# Mutants of a minibinder against a TIGR02301 family protein

The target was a TIGR02301 family protein from Acetobacteraceae.

Target sequence: MAYIQRFLAGSALALAVALPAAAQTCLQPAEHAAMAVRALQSQLMVAALSCNQHDDYNAFVTRHQRDLGTAWRNLTGHFRRVHGGRAQREMDGYITTLANAQSQEGIRQGSHFCQNVAPLFQQALSQSGMAALASLSLEQKVLNPYGAEACPAPATRSAQATPRRSTPDQPAPQTQVAIR

Starting binder sequence: SKKEIIKSAARKAVASIDRISEDEKLKRASRTLLGDDGGDGVTEESFEAAVDSLLKAVEKLPDDSPEGAAIKRRLKIALWTAFDEVSIAPYLLQ

Folding the sequences together gives this model.
């Protein structure tokens, strides 16, 4: 009886440990780029609505249609990974929250918003490829209220001691440092 | 499929309009133009025409208060978001 109960409790704890994989909600590299591109597309839509730049927005969408589609697929993949069966609802909520937050920020900027955002259309139209669009979005600090961060680089045990260390056989000083 | 993406976008737009607006004429128009007929009635062209018609109706809504302006803005965002999803649908299936 006690032995069987210990196994059942151990199995439940193992399942609980497996559930922290859902707590790995950070953005993988492709997801991080997709999120940045989605934020850029959303900001340009808000700018078009607020500043009467519909032709520029349509040109942006037409030019980057393939990369925008890739960003939507990778974003959908992120939400499926994190939310499972609720992915569509959660993604729809995020997309709405993103655009509304960007619209509110534009209102807070007042009369300067249309001047501030106008160059972004030409910058976006001059890009080629998903990585360039993502970089533009991040460099221009396009507002994105999504709470997850990019996944950290793979941790190394000696990251603080020797960031460029690639050999595991530095023996004496590392051992003394590890004790500390 | 593309048809399933268009139907999904239309349902989301109708649901958003129903949630955001208290204007019964706008809600009825959204259900009429984008409504879930479940069949092959919604094409990319009819979806785009419906969104355009609804955006024109939204522009006519009062916005002389902060609350009214906010509602109008949210409705435009909901319709443009649905339009964006359909316009990139071929690349969503790759």
């Amino acid at each position: 009886m006690a032995y069987i109960q210990r196994f059942l409790a151990g199995s439940a704890l193992a399942l609980a440990v497996a559930l922290p994989a859902a707590a790995q909600t950070c953005l993988q590299p492709a997801e991080h780029a997709a999120m940045a591109v989605r934020a850029l597309q959303s900001q340009l839509m808000v700018a078009a609505l607020s500043c009467n730049q519909h032709d520029d927005y349509n040109a942006f969408v037409t030019r980057h249609q393939r990369d925008l589609g890739t960003a939507w697929r990778n974003l959908t993949g992120h939400f499926r990974r994190v939310h499972g069966g609720r992915a569509q609802r959660e993604m729809d909520g995020y997309i709405t929250t993103l655009a509304n937050a960007q619209s509110q920020e534009g209102i807070r900027q007042g009369s300067h918003f249309c001047q501030n955002v106008a160059p972004l259309f030409q910058q976006a139209l001059s890009q080629s490829g998903m990585a360039a669009l993502a970089s533009l979005s991040l460099e221009q600090k396009v507002l994105n209220p999504y709470g997850a961060e990019a996944c950290p680089a793979p941790a190394t045990r000696s990251a603080q001691a020797t960031p460029r260390r690639s050999t595991p056989d530095q023996p004496a000083p590392q051992t003394q440092v590890a004790i500390r | 499929s593309k048809k399933e993406i268009i139907k999904s976008a239309a349902r989301k737009a109708v649901a958003s309009i129903d949630r955001i607006s208290e204007d019964e004429k706008l809600k009825r128009a959204s259900r009429t133009l984008l409504g879930d007929d479940g069949g092959d009635g919604v094409t990319e062209e009819s979806f785009e025409a419906a969104v355009d018609s609804l955006l024109k109706a939204v522009e006519k809504l009062p916005d002389d208060s902060p609350e009214g302006a906010a509602i109008k803005r949210r409705l435009k965002i909901a319709l443009w978001t649905a339009f964006d999803e359909v316009s990139i649908a071929p690349y969503l299936l790759q």

All structures and binding outcomes described here were computed rather than measured.

## T81W

Binder T81, on helix 4, only grazed target M45 and I95. T81W merited attention because it was predicted to impair binding severely. The tryptophan reached target R38, W72 and I95, but the salt bridge from binder K12 to target D92 was lost, as was the hydrogen bond from binder R73 to target S103. The large ring probably could not fit without disturbing the interface elsewhere.

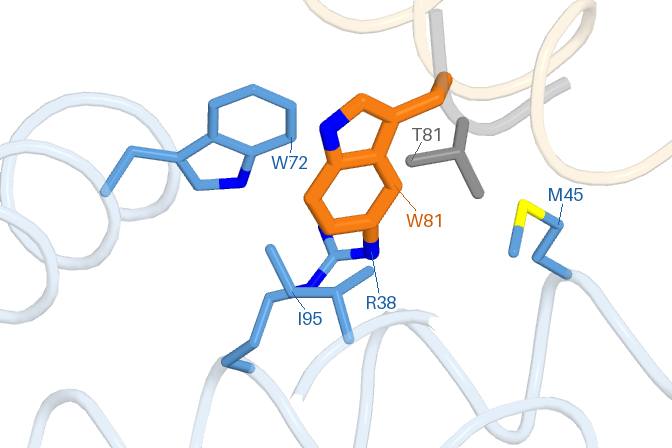
T81W with target R38, M45, W72 and I95, showing the old side chain in gray, the new one in orange and target residues in blue. Only one of the repeated predictions is pictured each time, with dashes for its possible hydrogen bonds; the text goes by what most predictions agree on, which may be fewer bonds.

## K60E

Binder K60, on helix 3, had no stable contact with the target. Put simply, K60E left predicted binding about as tight as before. The glutamate found no partner either, which probably explained why reversing the charge mattered little, and K60 was retained.

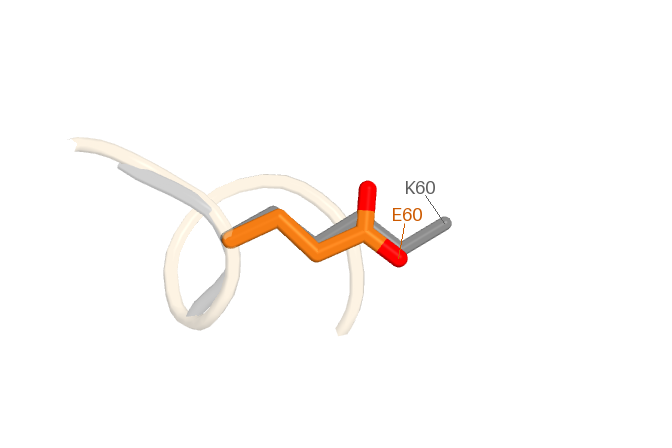
K60E, with no target residue near enough to be drawn.

## S87Y

Binder S87, on helix 4, formed a backbone hydrogen bond with target Q65. The computed consequence of S87Y was that binding worsened. The tyrosine made no lasting contact, and the binder shifted, gaining contacts with target V61 while binder I77, D84 and E85 lost their packing against target N100, Y57 and W72, respectively. A rigid aromatic ring may have been hard to accommodate in the original orientation.

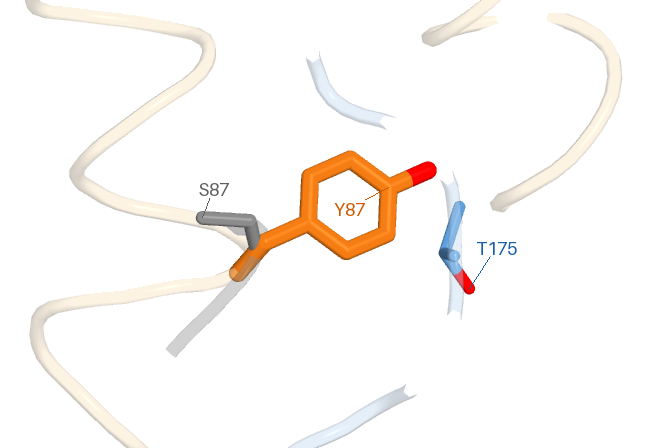
S87Y with target T175, the earlier binder superimposed on the new pose.

## K76L

Binder K76, on helix 4, lay against target L49. K76L was of interest because it weakened modelled binding. Although hydrophobic, the leucine made no persistent target contact, suggesting that the longer chain of lysine was needed to reach L49.

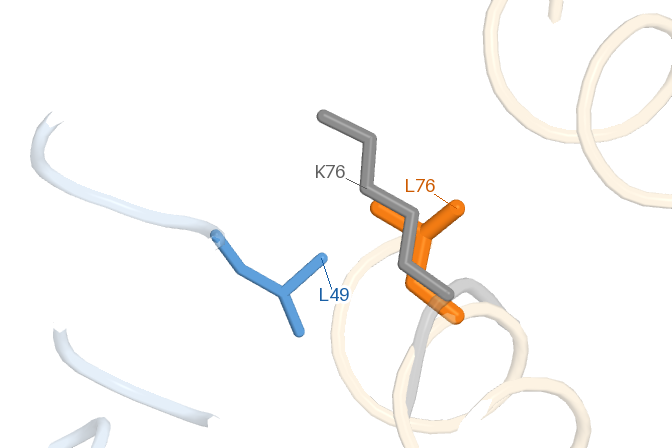
K76L with target L49.

## S87Q

S87Q again replaced the binder serine that shared a backbone hydrogen bond with target Q65. In short, the mutant was expected to hold the target much as before, and it was not adopted. Glutamine preserved that bond and added contact with target V61, its flexibility perhaps allowing a fit that tyrosine could not achieve.

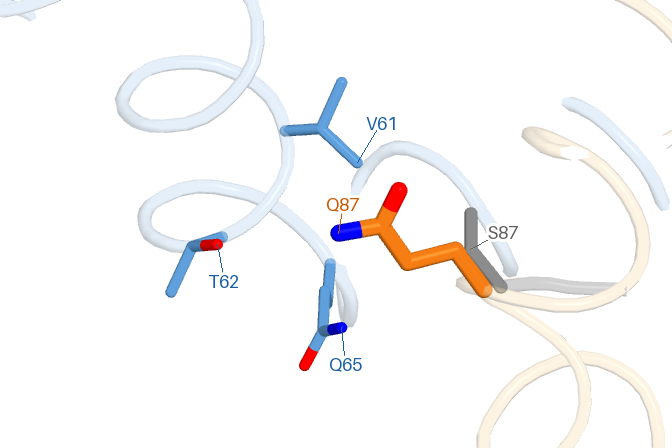
S87Q with target V61, T62 and Q65.

## K12L/Y91D

Binder K12, on helix 1, formed a salt bridge with target D92. Binder Y91, on helix 4, rested against target Q65 and R66 and made a backbone hydrogen bond with target R73. For K12L/Y91D, the predicted consequence was far weaker binding. The leucine had no stable partner, the aspartate only brushed target R73, and binder I88 lost contact with target W72. Losing either the charge pair or the aromatic packing could have been costly, but their effects were not separated.

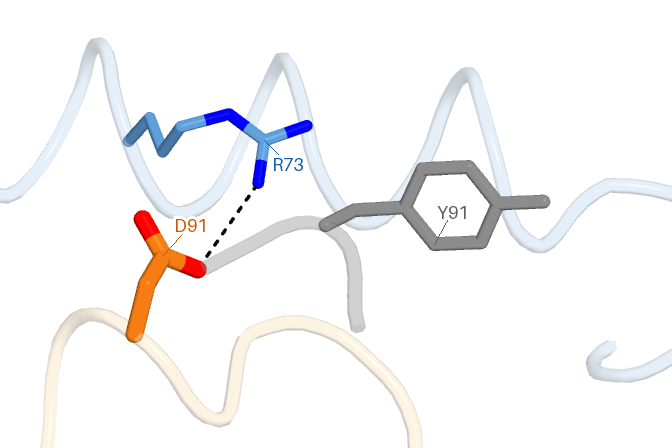
Y91D with target R73, the earlier binder superimposed on the new pose.

## L92I

Binder L92, near the end of helix 4, contacted target G69 and W72. L92I deserved a look because it improved predicted binding, and this mutant became the working design. Isoleucine retained only the W72 contact, and binder R73 no longer lay against target S103. These contacts did not explain the gain.

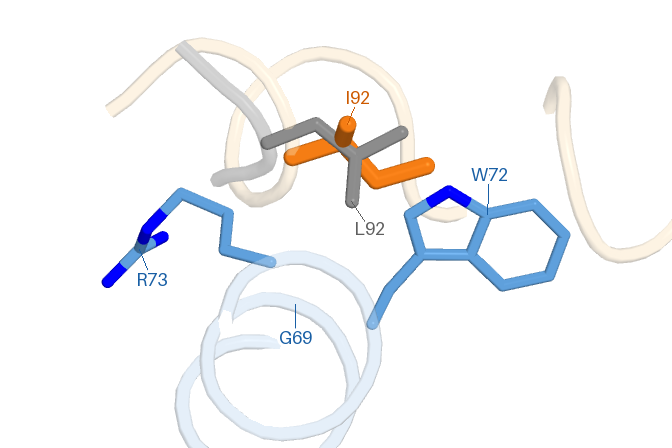
L92I with target G69, W72 and R73.

## T81V

In the working design, binder T81 still made only slight contact with target M45 and I95. Simply stated, T81V left modelled affinity about the same, so threonine stayed. Valine, which has a methyl in place of the hydroxyl, sat more fully against both nonpolar residues. Its similar size probably explained why it was tolerated where tryptophan was not.

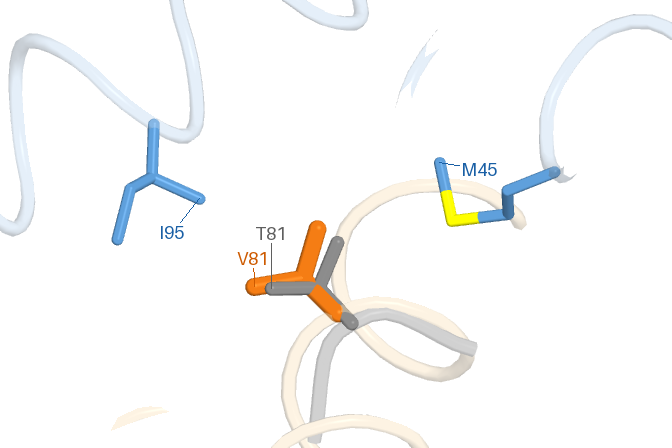
T81V with target M45 and I95.

## R74Y

Binder R74, on helix 4, lightly touched target N100. When R74Y was examined, predicted binding fell sharply. The mutant could not be placed reliably on the target, so no particular contact could account for the loss.

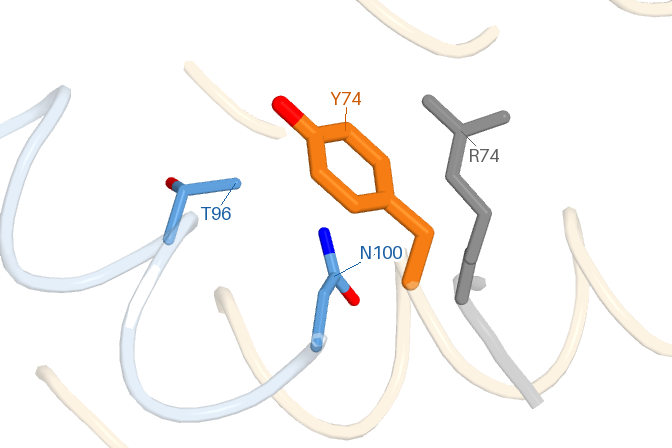
R74Y with target T96 and N100, the mutant superimposed on the earlier design's pose.

## D18Q/R73L

Binder D18, on helix 1, had no consistent target contact, while binder R73, on helix 4, leaned on target I107. D18Q/R73L was notable because it strengthened computed binding, and both mutations entered the working design. The glutamine also lacked a partner, but the leucine met target L49. Binder I77 gained contact with L49 too, and binder W80 with target A48. Better hydrophobic packing around L49 was a plausible cause, although neither mutation was tested alone.

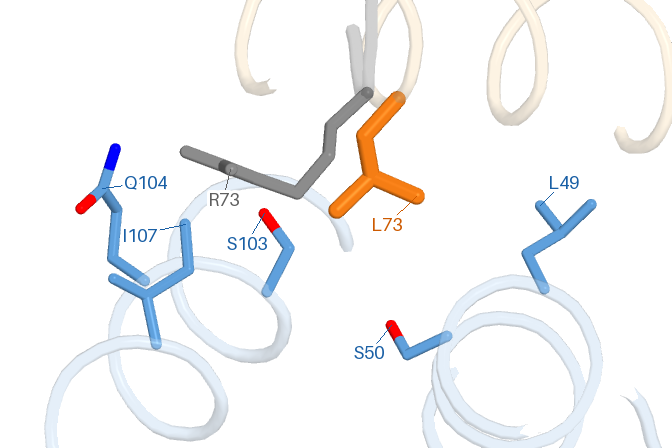
R73L with target L49, S50, S103, Q104 and I107.

## L73F/Y91S

Binder L73 touched target L49, and binder Y91 still engaged target Q65, R66 and R73. Put simply, L73F/Y91S was predicted to make the binder stick less tightly than the working design. Phenylalanine reached target V46, L49 and S103, while serine kept the tyrosine's partners and added a hydrogen bond to the Q65 backbone. The contacts offered no clear explanation, though this was the second unfavorable pair to remove the ring at position 91.

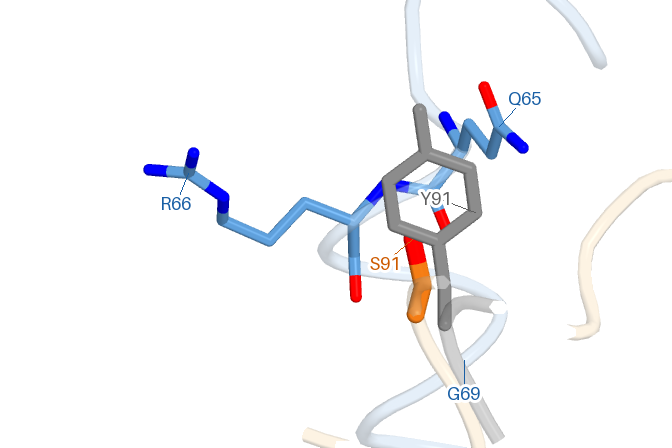
Y91S with target Q65, R66 and G69.

## I88L

Binder I88, on helix 4, lay against target L68. The modelled consequence of I88L was that binding improved, and the mutation was carried forward. Leucine contacted both target Q65 and L68. Binder D84 also gained a hydrogen bond to target Q41, and binder I92 a backbone hydrogen bond to target R73. Moving the side-chain branch farther from the backbone may have let the helix settle more favorably.

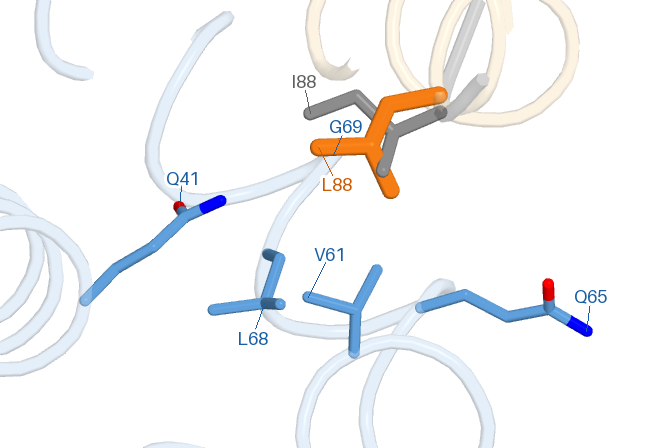
I88L with target Q41, V61, Q65, L68 and G69.

## E85A

Binder E85, on helix 4, rested on target W72. E85A was informative because it scarcely moved predicted binding, and it was not kept. Alanine only skimmed W72, while binder K12 gained contact with target Q88 and binder Q94 a backbone hydrogen bond to target R73. Either the glutamate contributed little or these gains offset its removal.

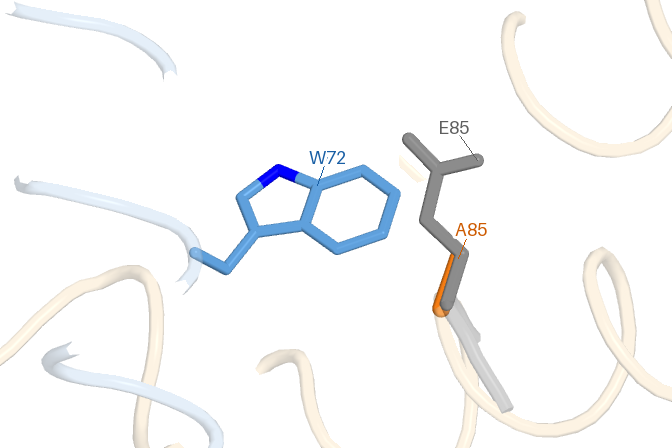
E85A with target W72.

## T81F/E85D

Binder T81 grazed target R38, M45 and I95, and binder E85 contacted target W72. In plain terms, T81F/E85D was expected to loosen binding greatly. Phenylalanine pressed on I95 and aspartate hardly reached W72. Binder I77 lost target L49, and binder I92 lost its bond to target R73. Given the results for T81W and E85A, bulk at position 81 was the likelier cause, although an effect of the aspartate could not be excluded.

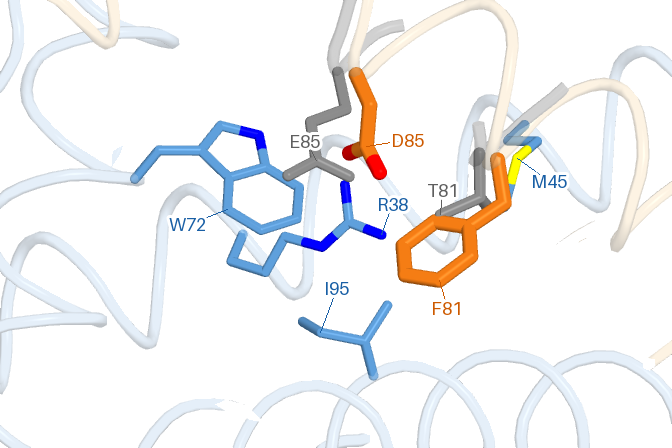
T81F/E85D with target R38, M45, W72 and I95.

## S87R

In the working design, binder S87 no longer had a stable target contact. With S87R, computed binding held at about the same level, and serine was retained. Arginine formed a hydrogen bond with target N58 and touched target V61. Binder I77 exchanged target L49 and A99 for M45 and V46, and binder D84 lost its bond to target Q41, so gains and losses may have cancelled.

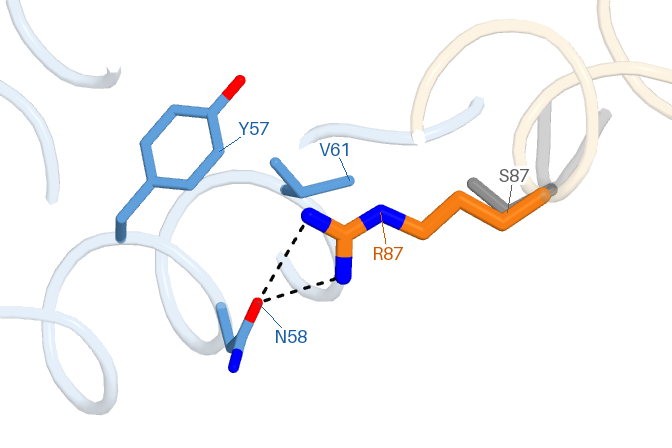
S87R with target Y57, N58 and V61.

## The final design and the target's preferences

The best design combined D18Q/R73L/I88L/L92I and was predicted, with a confidently modelled interface, to bind far better than the starting sequence.

Final binder sequence: SKKEIIKSAARKAVASIQRISEDEKLKRASRTLLGDDGGDGVTEESFEAAVDSLLKAVEKLPDDSPEGAAIKLRLKIALWTAFDEVSLAPYILQ

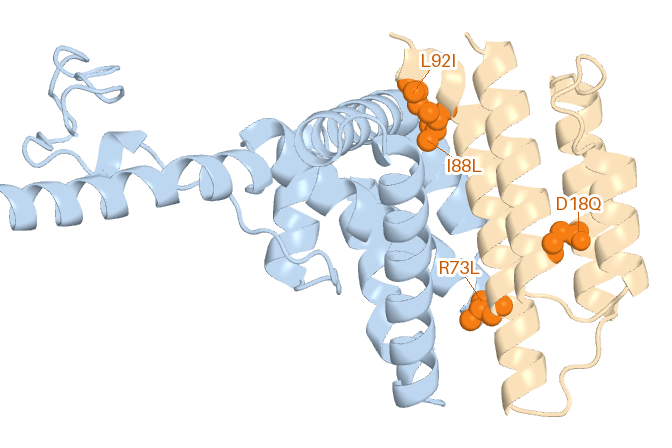
The final complex, with the target in pale blue, the binder in pale orange and side chains that differ from the start as orange spheres.

The predictions favored an interface carried by binder helix 4 and supported by the salt bridge from binder K12 to target D92. Binder L73, K76, I77 and W80 gathered around target L49, with W80 also covering target M45, A48, H54 and Y57. This region appeared to suit aliphatic residues at 73 and 77, the reach of lysine at 76 and a broad aromatic ring at 80, although 77 and 80 were never varied.

Farther along, binder D84, also unvaried, supplied hydrogen bonds to target Q41 and Y57. The predictions preferred leucine at binder position 88, against target Q65 and L68, and isoleucine at 92, against target W72. Binder positions 60 and 85 tolerated glutamate and alanine, respectively, without benefit.

The models favored a small residue such as threonine or valine at binder position 81 and a small or flexible polar one at 87. They argued against aromatic rings at 74, 81 and 87, against leucine at 76 and, on the evidence of paired mutations only, against giving up K12 or Y91.